# Fitting a nanobody to a histidine kinase

The target is a histidine kinase from *Adonisia turfae*, or possibly one domain of it.

Target sequence: MLQDGRNIPKARRGVQSSPQGRFLSVNPALAKFYGYDSPQEMIEQITNIGKQLYVDLERRAEFRELLDQQGFVKDFEYRCYRKDGDIIWAQIDARSVKDNNGNVLYYEGIVQDITERKRREDELKRQLEELQIEIDHKKREEEVKSLTSSTYFQEAQEEISDVNLDEFWS

Starting nanobody: QVQLQESGGGLVQPGGSLRLSCAASGSISSIDRMGWYRQPPGKQREWVATIIQNGITNYADSVKGRFAISRDNAKNTVYLQMNDLKPEDTAVYYCNAIKDTRDSWGQGTQVTVSS

The site centres on the target's K83–G85 turn, the flanking strands carrying R79, Y81 and I87, and a neighbouring stretch from K51 to L57. The nanobody meets it with all three CDR loops and framework residue W47.

The structures here are computed, so every effect on binding is a prediction rather than a measurement. Numbering is sequential along each chain and follows no antibody scheme. Each trial mutates the current lead, the best binder so far.

## CDR1 and CDR2 around the target's Y81

In trial 1, D32N/T50I/N58Y is likely a major setback. Binder D32 forms a salt bridge with target R79, while binder T50 and N58 hydrogen-bond to the turn's backbone. The mutations remove a charge, a hydroxyl and a compact amide together, and no reliable pose emerges to show which matters most.

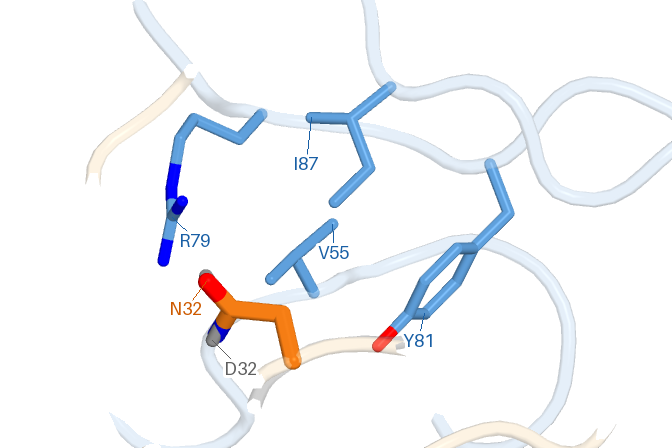
D32N laid onto the earlier pose, with the old side chain gray, the new one orange, and target V55, R79, Y81 and I87 blue. Throughout, dashed lines are the polar contacts of just the one model drawn; the description keeps to bonds found in a majority of the models.

With D32E/N54Q/R102Y installed in trial 2, the nanobody is predicted to be a superior binder. Binder E32 keeps the salt bridge and also reaches target I87. Binder Q54 trades a backbone hydrogen bond at target K51 for bonds to target Y54, V55 and Y81, and rests against target L57. Binder Y102 finds no lasting partner. The extra methylene at 32 and 54 plausibly improves reach, though neither mutation is tested alone. All three carry forward.

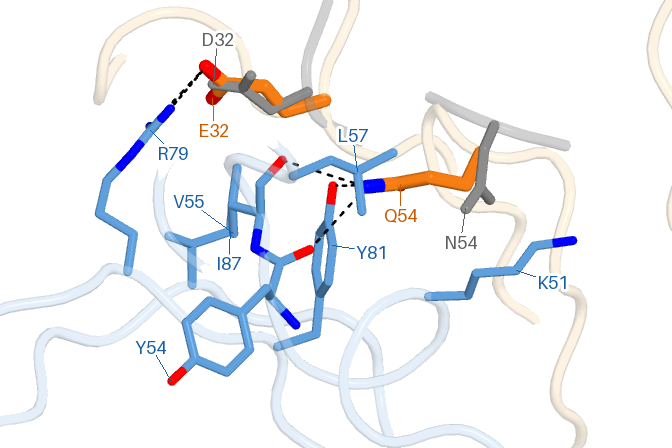
D32E and N54Q with target K51, Y54, V55, L57, R79, Y81 and I87.

Predicted binding after Q54E/Y59V, trial 3, is reduced. Binder E54 lies against target K51 and L57 without glutamine's hydrogen bonds, perhaps because a carboxylate cannot donate to backbone carbonyls. Binder position 59 also loses a glancing contact with target K83.

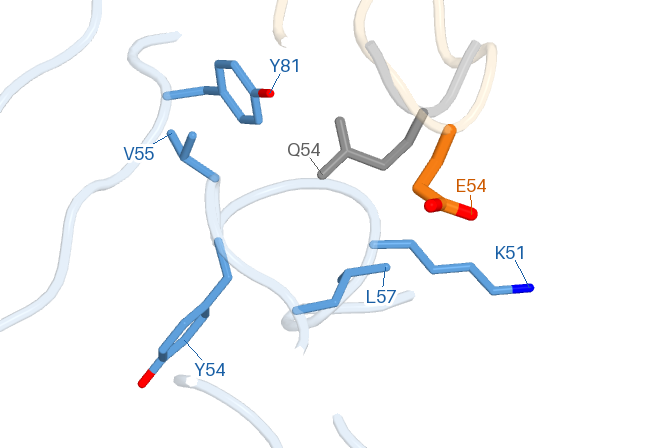
Q54E with target K51, Y54, V55, L57 and Y81.

In trial 4, the modelled grip of the E32D/I52L/Q54I variant loosens sharply, leaving its placement uncertain. The mutations shorten the acid facing target R79, reshape the side chain against target Y81 and remove the hydrogen-bonding amide at binder position 54. Any of these could contribute.

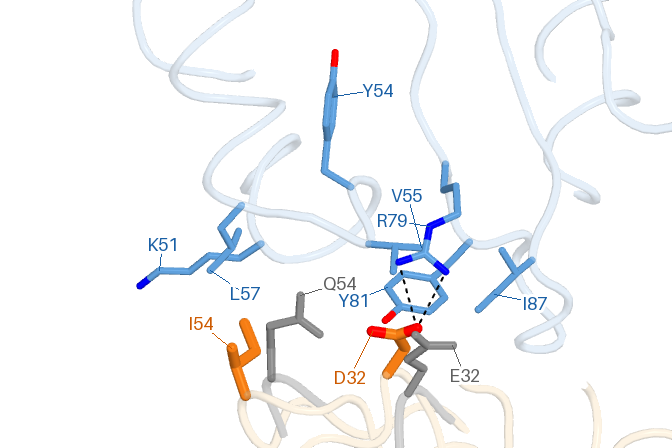
E32D and Q54I with target Y54, V55, L57, R79, Y81 and I87.

## Between the target's turn and its V55 loop

Trial 5, N58W/Y59Q, is likely a large step back, and yields no dependable complex. Binder N58 hydrogen-bonds to the backbone of target K83, which binder Y59 only brushes. A bulky indole may be unable to fit where the small amide sits.

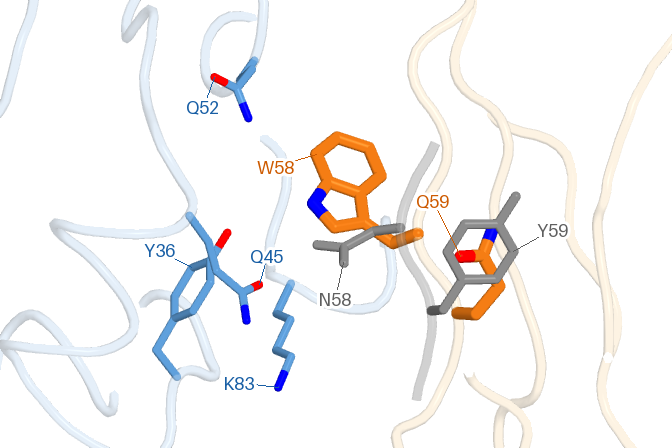
N58W and Y59Q with target Y36, Q45, Q52 and K83.

With Q53R installed in trial 6, the nanobody is expected to bind better. Binder Q53 only grazes target Y81, whereas arginine hydrogen-bonds to the backbone of target V55 and forms a salt bridge with target D56. A long, positive donor seems to suit this loop despite the like charge of target R79 nearby. Binder T101 and Y102 also gain contacts with target R126. Q53R joins the current lead.

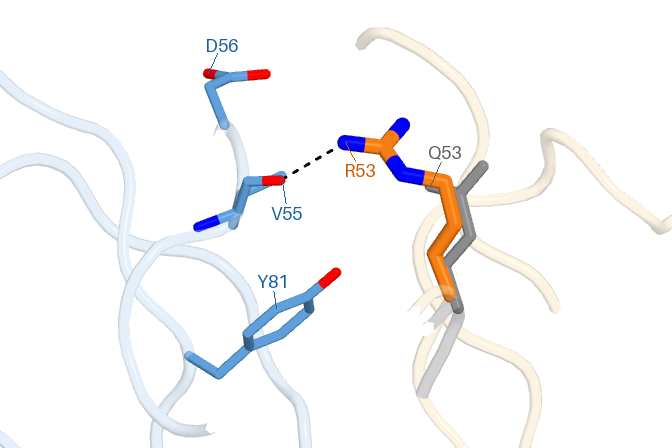
Q53R with target V55, D56 and Y81.

Computed binding after R33E/I52V/I98P, trial 7, is greatly reduced. In the current lead, these positions touch the target's D84–G85 pair, Y81 and I87, respectively. Glutamate might be repelled by the acidic turn, valine offers less surface, and proline could distort CDR3, but there is no trustworthy pose to check.

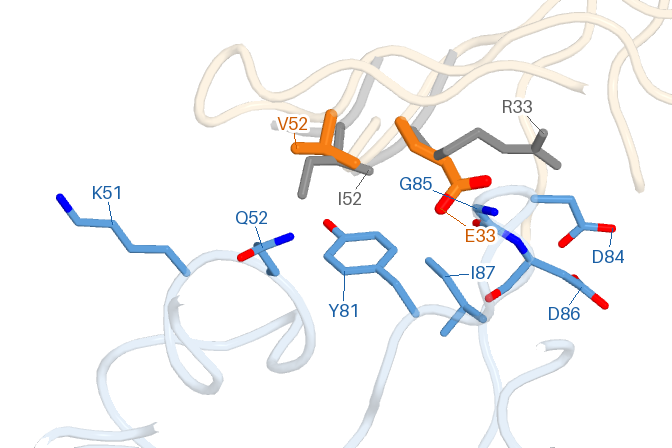
R33E and I52V laid onto the earlier pose, with target Y81, D84, G85, D86 and I87.

In trial 8, the predicted grip of the E32T/T101R variant weakens severely, with no settled binding mode. Threonine lacks the charge that pairs binder E32 with target R79. Meanwhile, arginine at binder position 101 replaces a hydrogen-bond partner of target R126 with a potentially repulsive one.

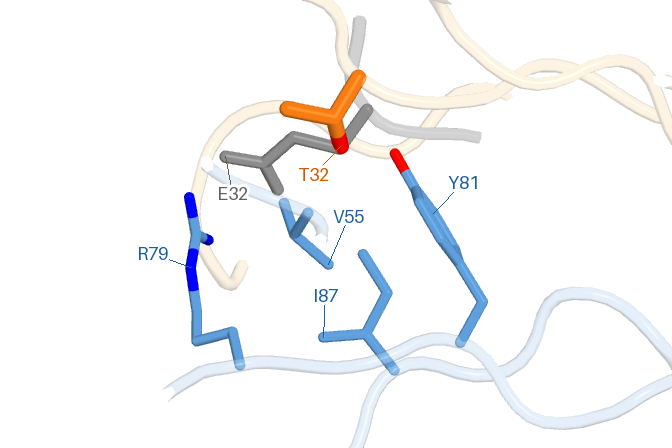
E32T with target V55, R79, Y81 and I87.

Trial 9, R53H, is likely a major setback on its own. Histidine loses arginine's bonds to target V55 and D56 and merely skims target Y81, much as glutamine does. Binder T101 also lets go of target R126. Shorter and mostly neutral, histidine probably cannot span the gap to the loop.

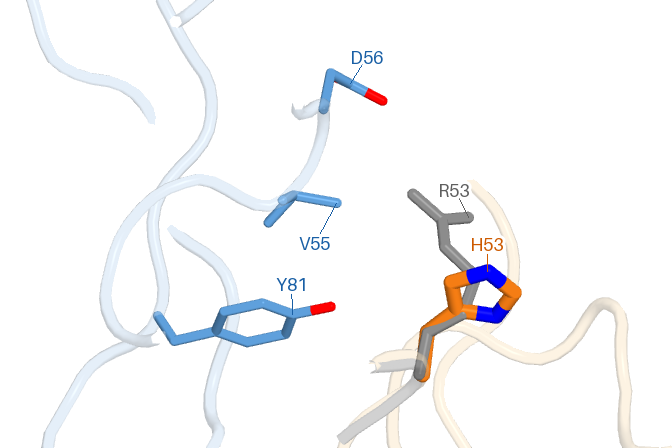
R53H with target V55, D56 and Y81.

## The hydrophobic contacts and the CDR3 edge

With I52T/I56L/Y102Q installed in trial 10, the nanobody is predicted to be a far inferior binder and cannot be placed reliably. Binder I52 covers target Y81, binder I56 lies against target K51 and Q52, and binder Y102 meets target R126. A smaller, polar threonine may cover the aromatic ring poorly, though all three contacts are at stake.

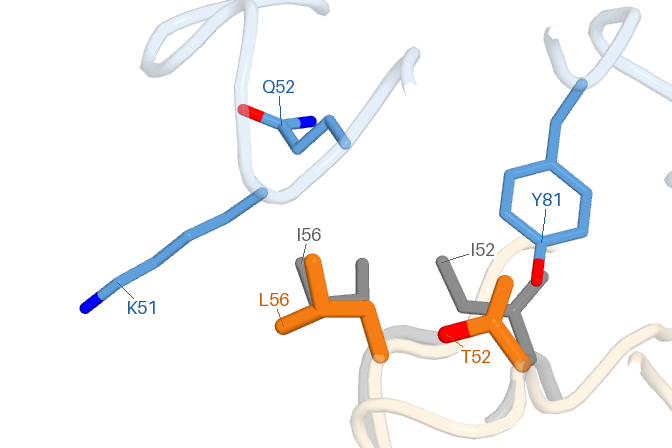
I56L and I52T with target K51, Q52 and Y81.

Modelled binding after E32N/R53W/I98V, trial 11, falls steeply. The mutations remove the charges that pair with target R79 and D56 and trim the side chain against target I87. Without a credible pose, lost salt bridges are only a plausible explanation.

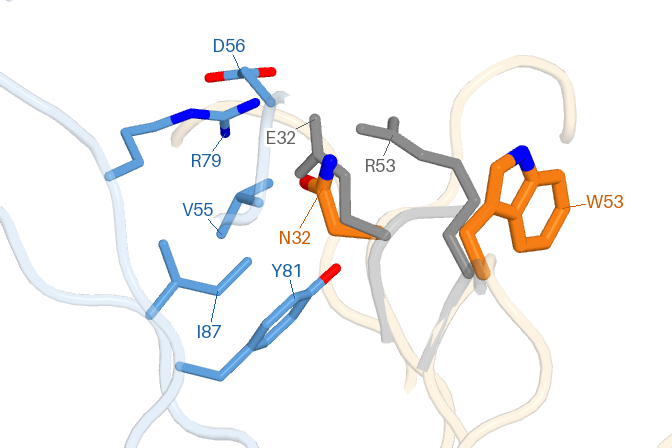
E32N and R53W laid onto the earlier pose, with target V55, D56, R79, Y81 and I87.

In trial 12, the computed grip of the I52L/N58Q/Y102F variant loosens. Binder L52 still contacts target Y81, but binder Q58 loses the backbone bond to target K83, and binder F102 and T101 disengage from target R126. An amide one carbon longer may overshoot its partner in the turn.

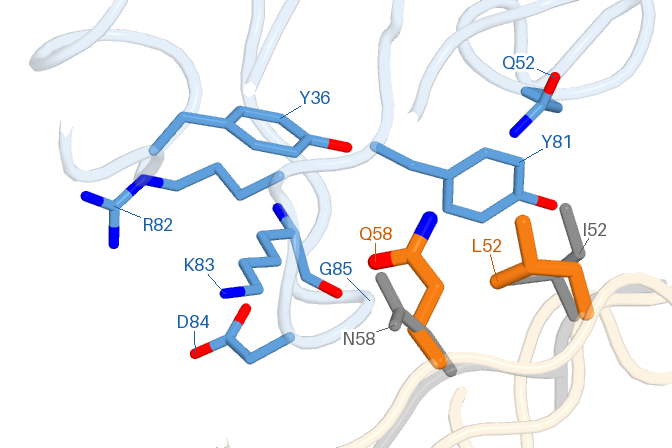
I52L and N58Q with target Y36, Y81, R82, K83 and D84.

Trial 13, E32N/R53W/Y102R, is likely a severe setback, with no convincing complex. Both salt-bridging side chains disappear again, and arginine replaces the tyrosine beside positive target R126. Keeping binder I98 this time does not rescue the design.

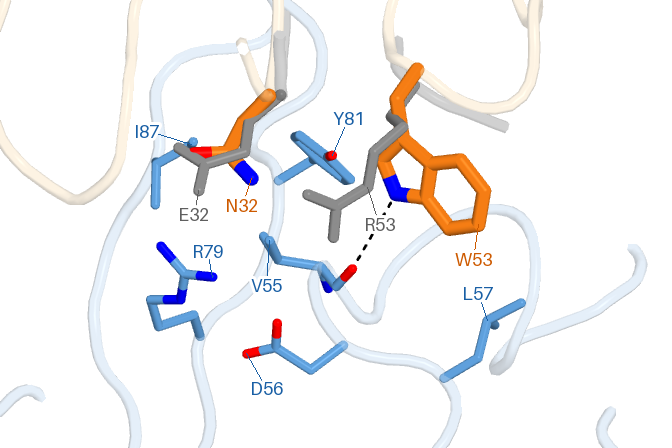
E32N and R53W with target V55, D56, L57, R79, Y81 and I87.

With R33K/Y102K installed in trial 14, the nanobody is expected to be a superior binder. Binder K33 stays positive and still touches target G85, but gives up arginine's backbone bond to target D84. Binder positions 101 and 102 release target R126, and binder T50 loses contact with target G85. These losses do not explain the gain. Both mutations enter the current lead.

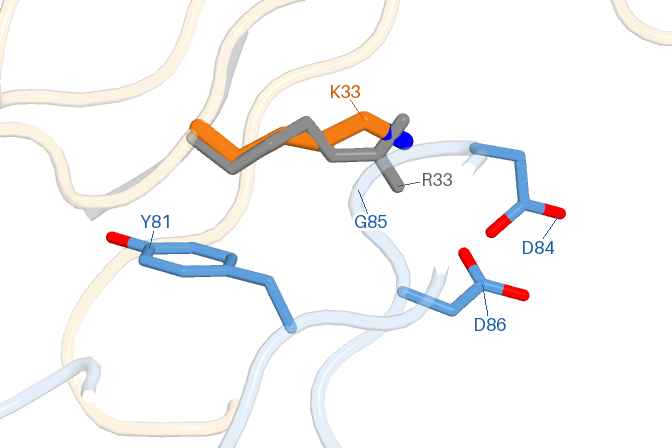
R33K with target Y81, D84, G85 and D86.

## The CDR2 flank and the base of CDR1

Predicted binding after R53H/I56M/I98P, trial 15, is much reduced, and the pose is unresolved. The replaced residues contact target V55, Q52 and I87, respectively. R53H is damaging alone in trial 9 and could suffice here, so we learn little about methionine or proline.

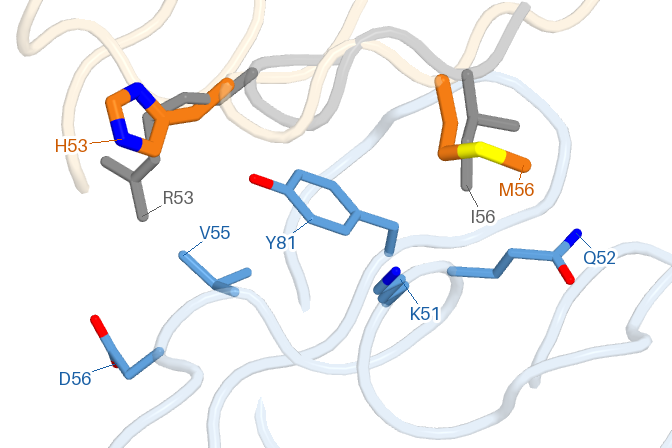
R53H and I56M with target K51, Q52, V55, D56 and Y81.

In trial 16, the modelled grip of the I56S/K102Y variant neither tightens nor loosens appreciably. Serine retains only a faint trace of isoleucine's contact with target Q52, while binder N58 gains packing against target K83. Neither residue at binder position 102 holds the target steadily. Both mutated positions look tolerant, and the current lead stays.

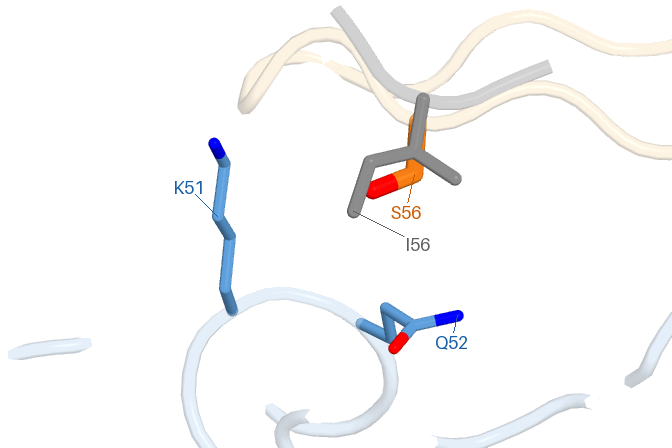
I56S with target K51 and Q52.

Trial 17, N58A, is likely a large loss. Alanine cannot make asparagine's side-chain hydrogen bond to the backbone of target K83, and binder D103 ends up near the like-charged target D86. As a lone mutation, it is the clearest evidence that this asparagine matters.

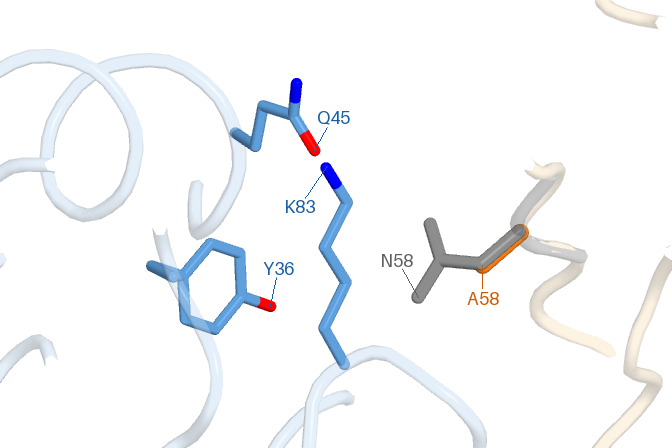
N58A with target Y36, Q45 and K83.

With M34L installed in trial 18, the nanobody is predicted to be a roughly equivalent binder. Neither side chain makes lasting contact with the target, which may be why this conservative CDR1 swap matters little. It is not kept.

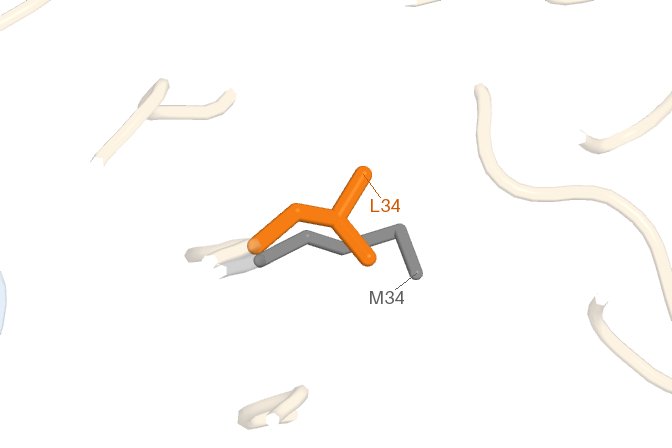
M34L, with no target residue close enough to draw.

## The whole interface

The best design comes from trial 14. It carries D32E/R33K/Q53R/N54Q/R102K relative to the start and is predicted to bind far better, in a confidently modelled pose.

Final sequence: QVQLQESGGGLVQPGGSLRLSCAASGSISSIEKMGWYRQPPGKQREWVATIIRQGITNYADSVKGRFAISRDNAKNTVYLQMNDLKPEDTAVYYCNAIKDTKDSWGQGTQVTVSS

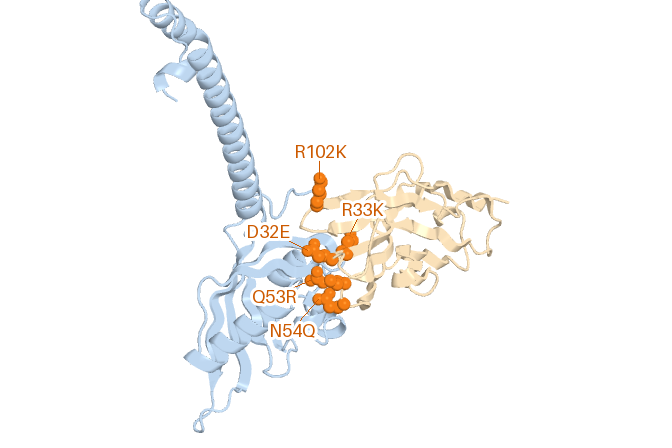
The final complex, with the target pale blue, the binder pale orange and side chains that differ from the start as orange spheres.

The predictions favor a binder whose polar side chains reach the target's exposed backbone. Single mutations give the firmest support to a long arginine at binder position 53, for target V55, and a compact asparagine at 58, for target K83. The arginine's salt bridge to target D56 is absent from the final model, while its backbone bond persists.

Combined mutations point to glutamate at binder position 32, facing target R79, glutamine at 54, reaching the backbone of target Y54, and lysine at 33, beside the acidic turn. Binder W47 and T50 hold the backbone of target D84, and binder I52 and I98 give hydrophobic cover to target Y81 and I87. Binder positions 34, 56 and 102 appear more forgiving.

Above all, the predictions argue against histidine at binder position 53 and alanine at 58. More tentatively, they disfavor larger residues at 58, tryptophan at 53, a neutral residue at 32, acids at 33 or 54, and replacing the isoleucines at 52 and 98.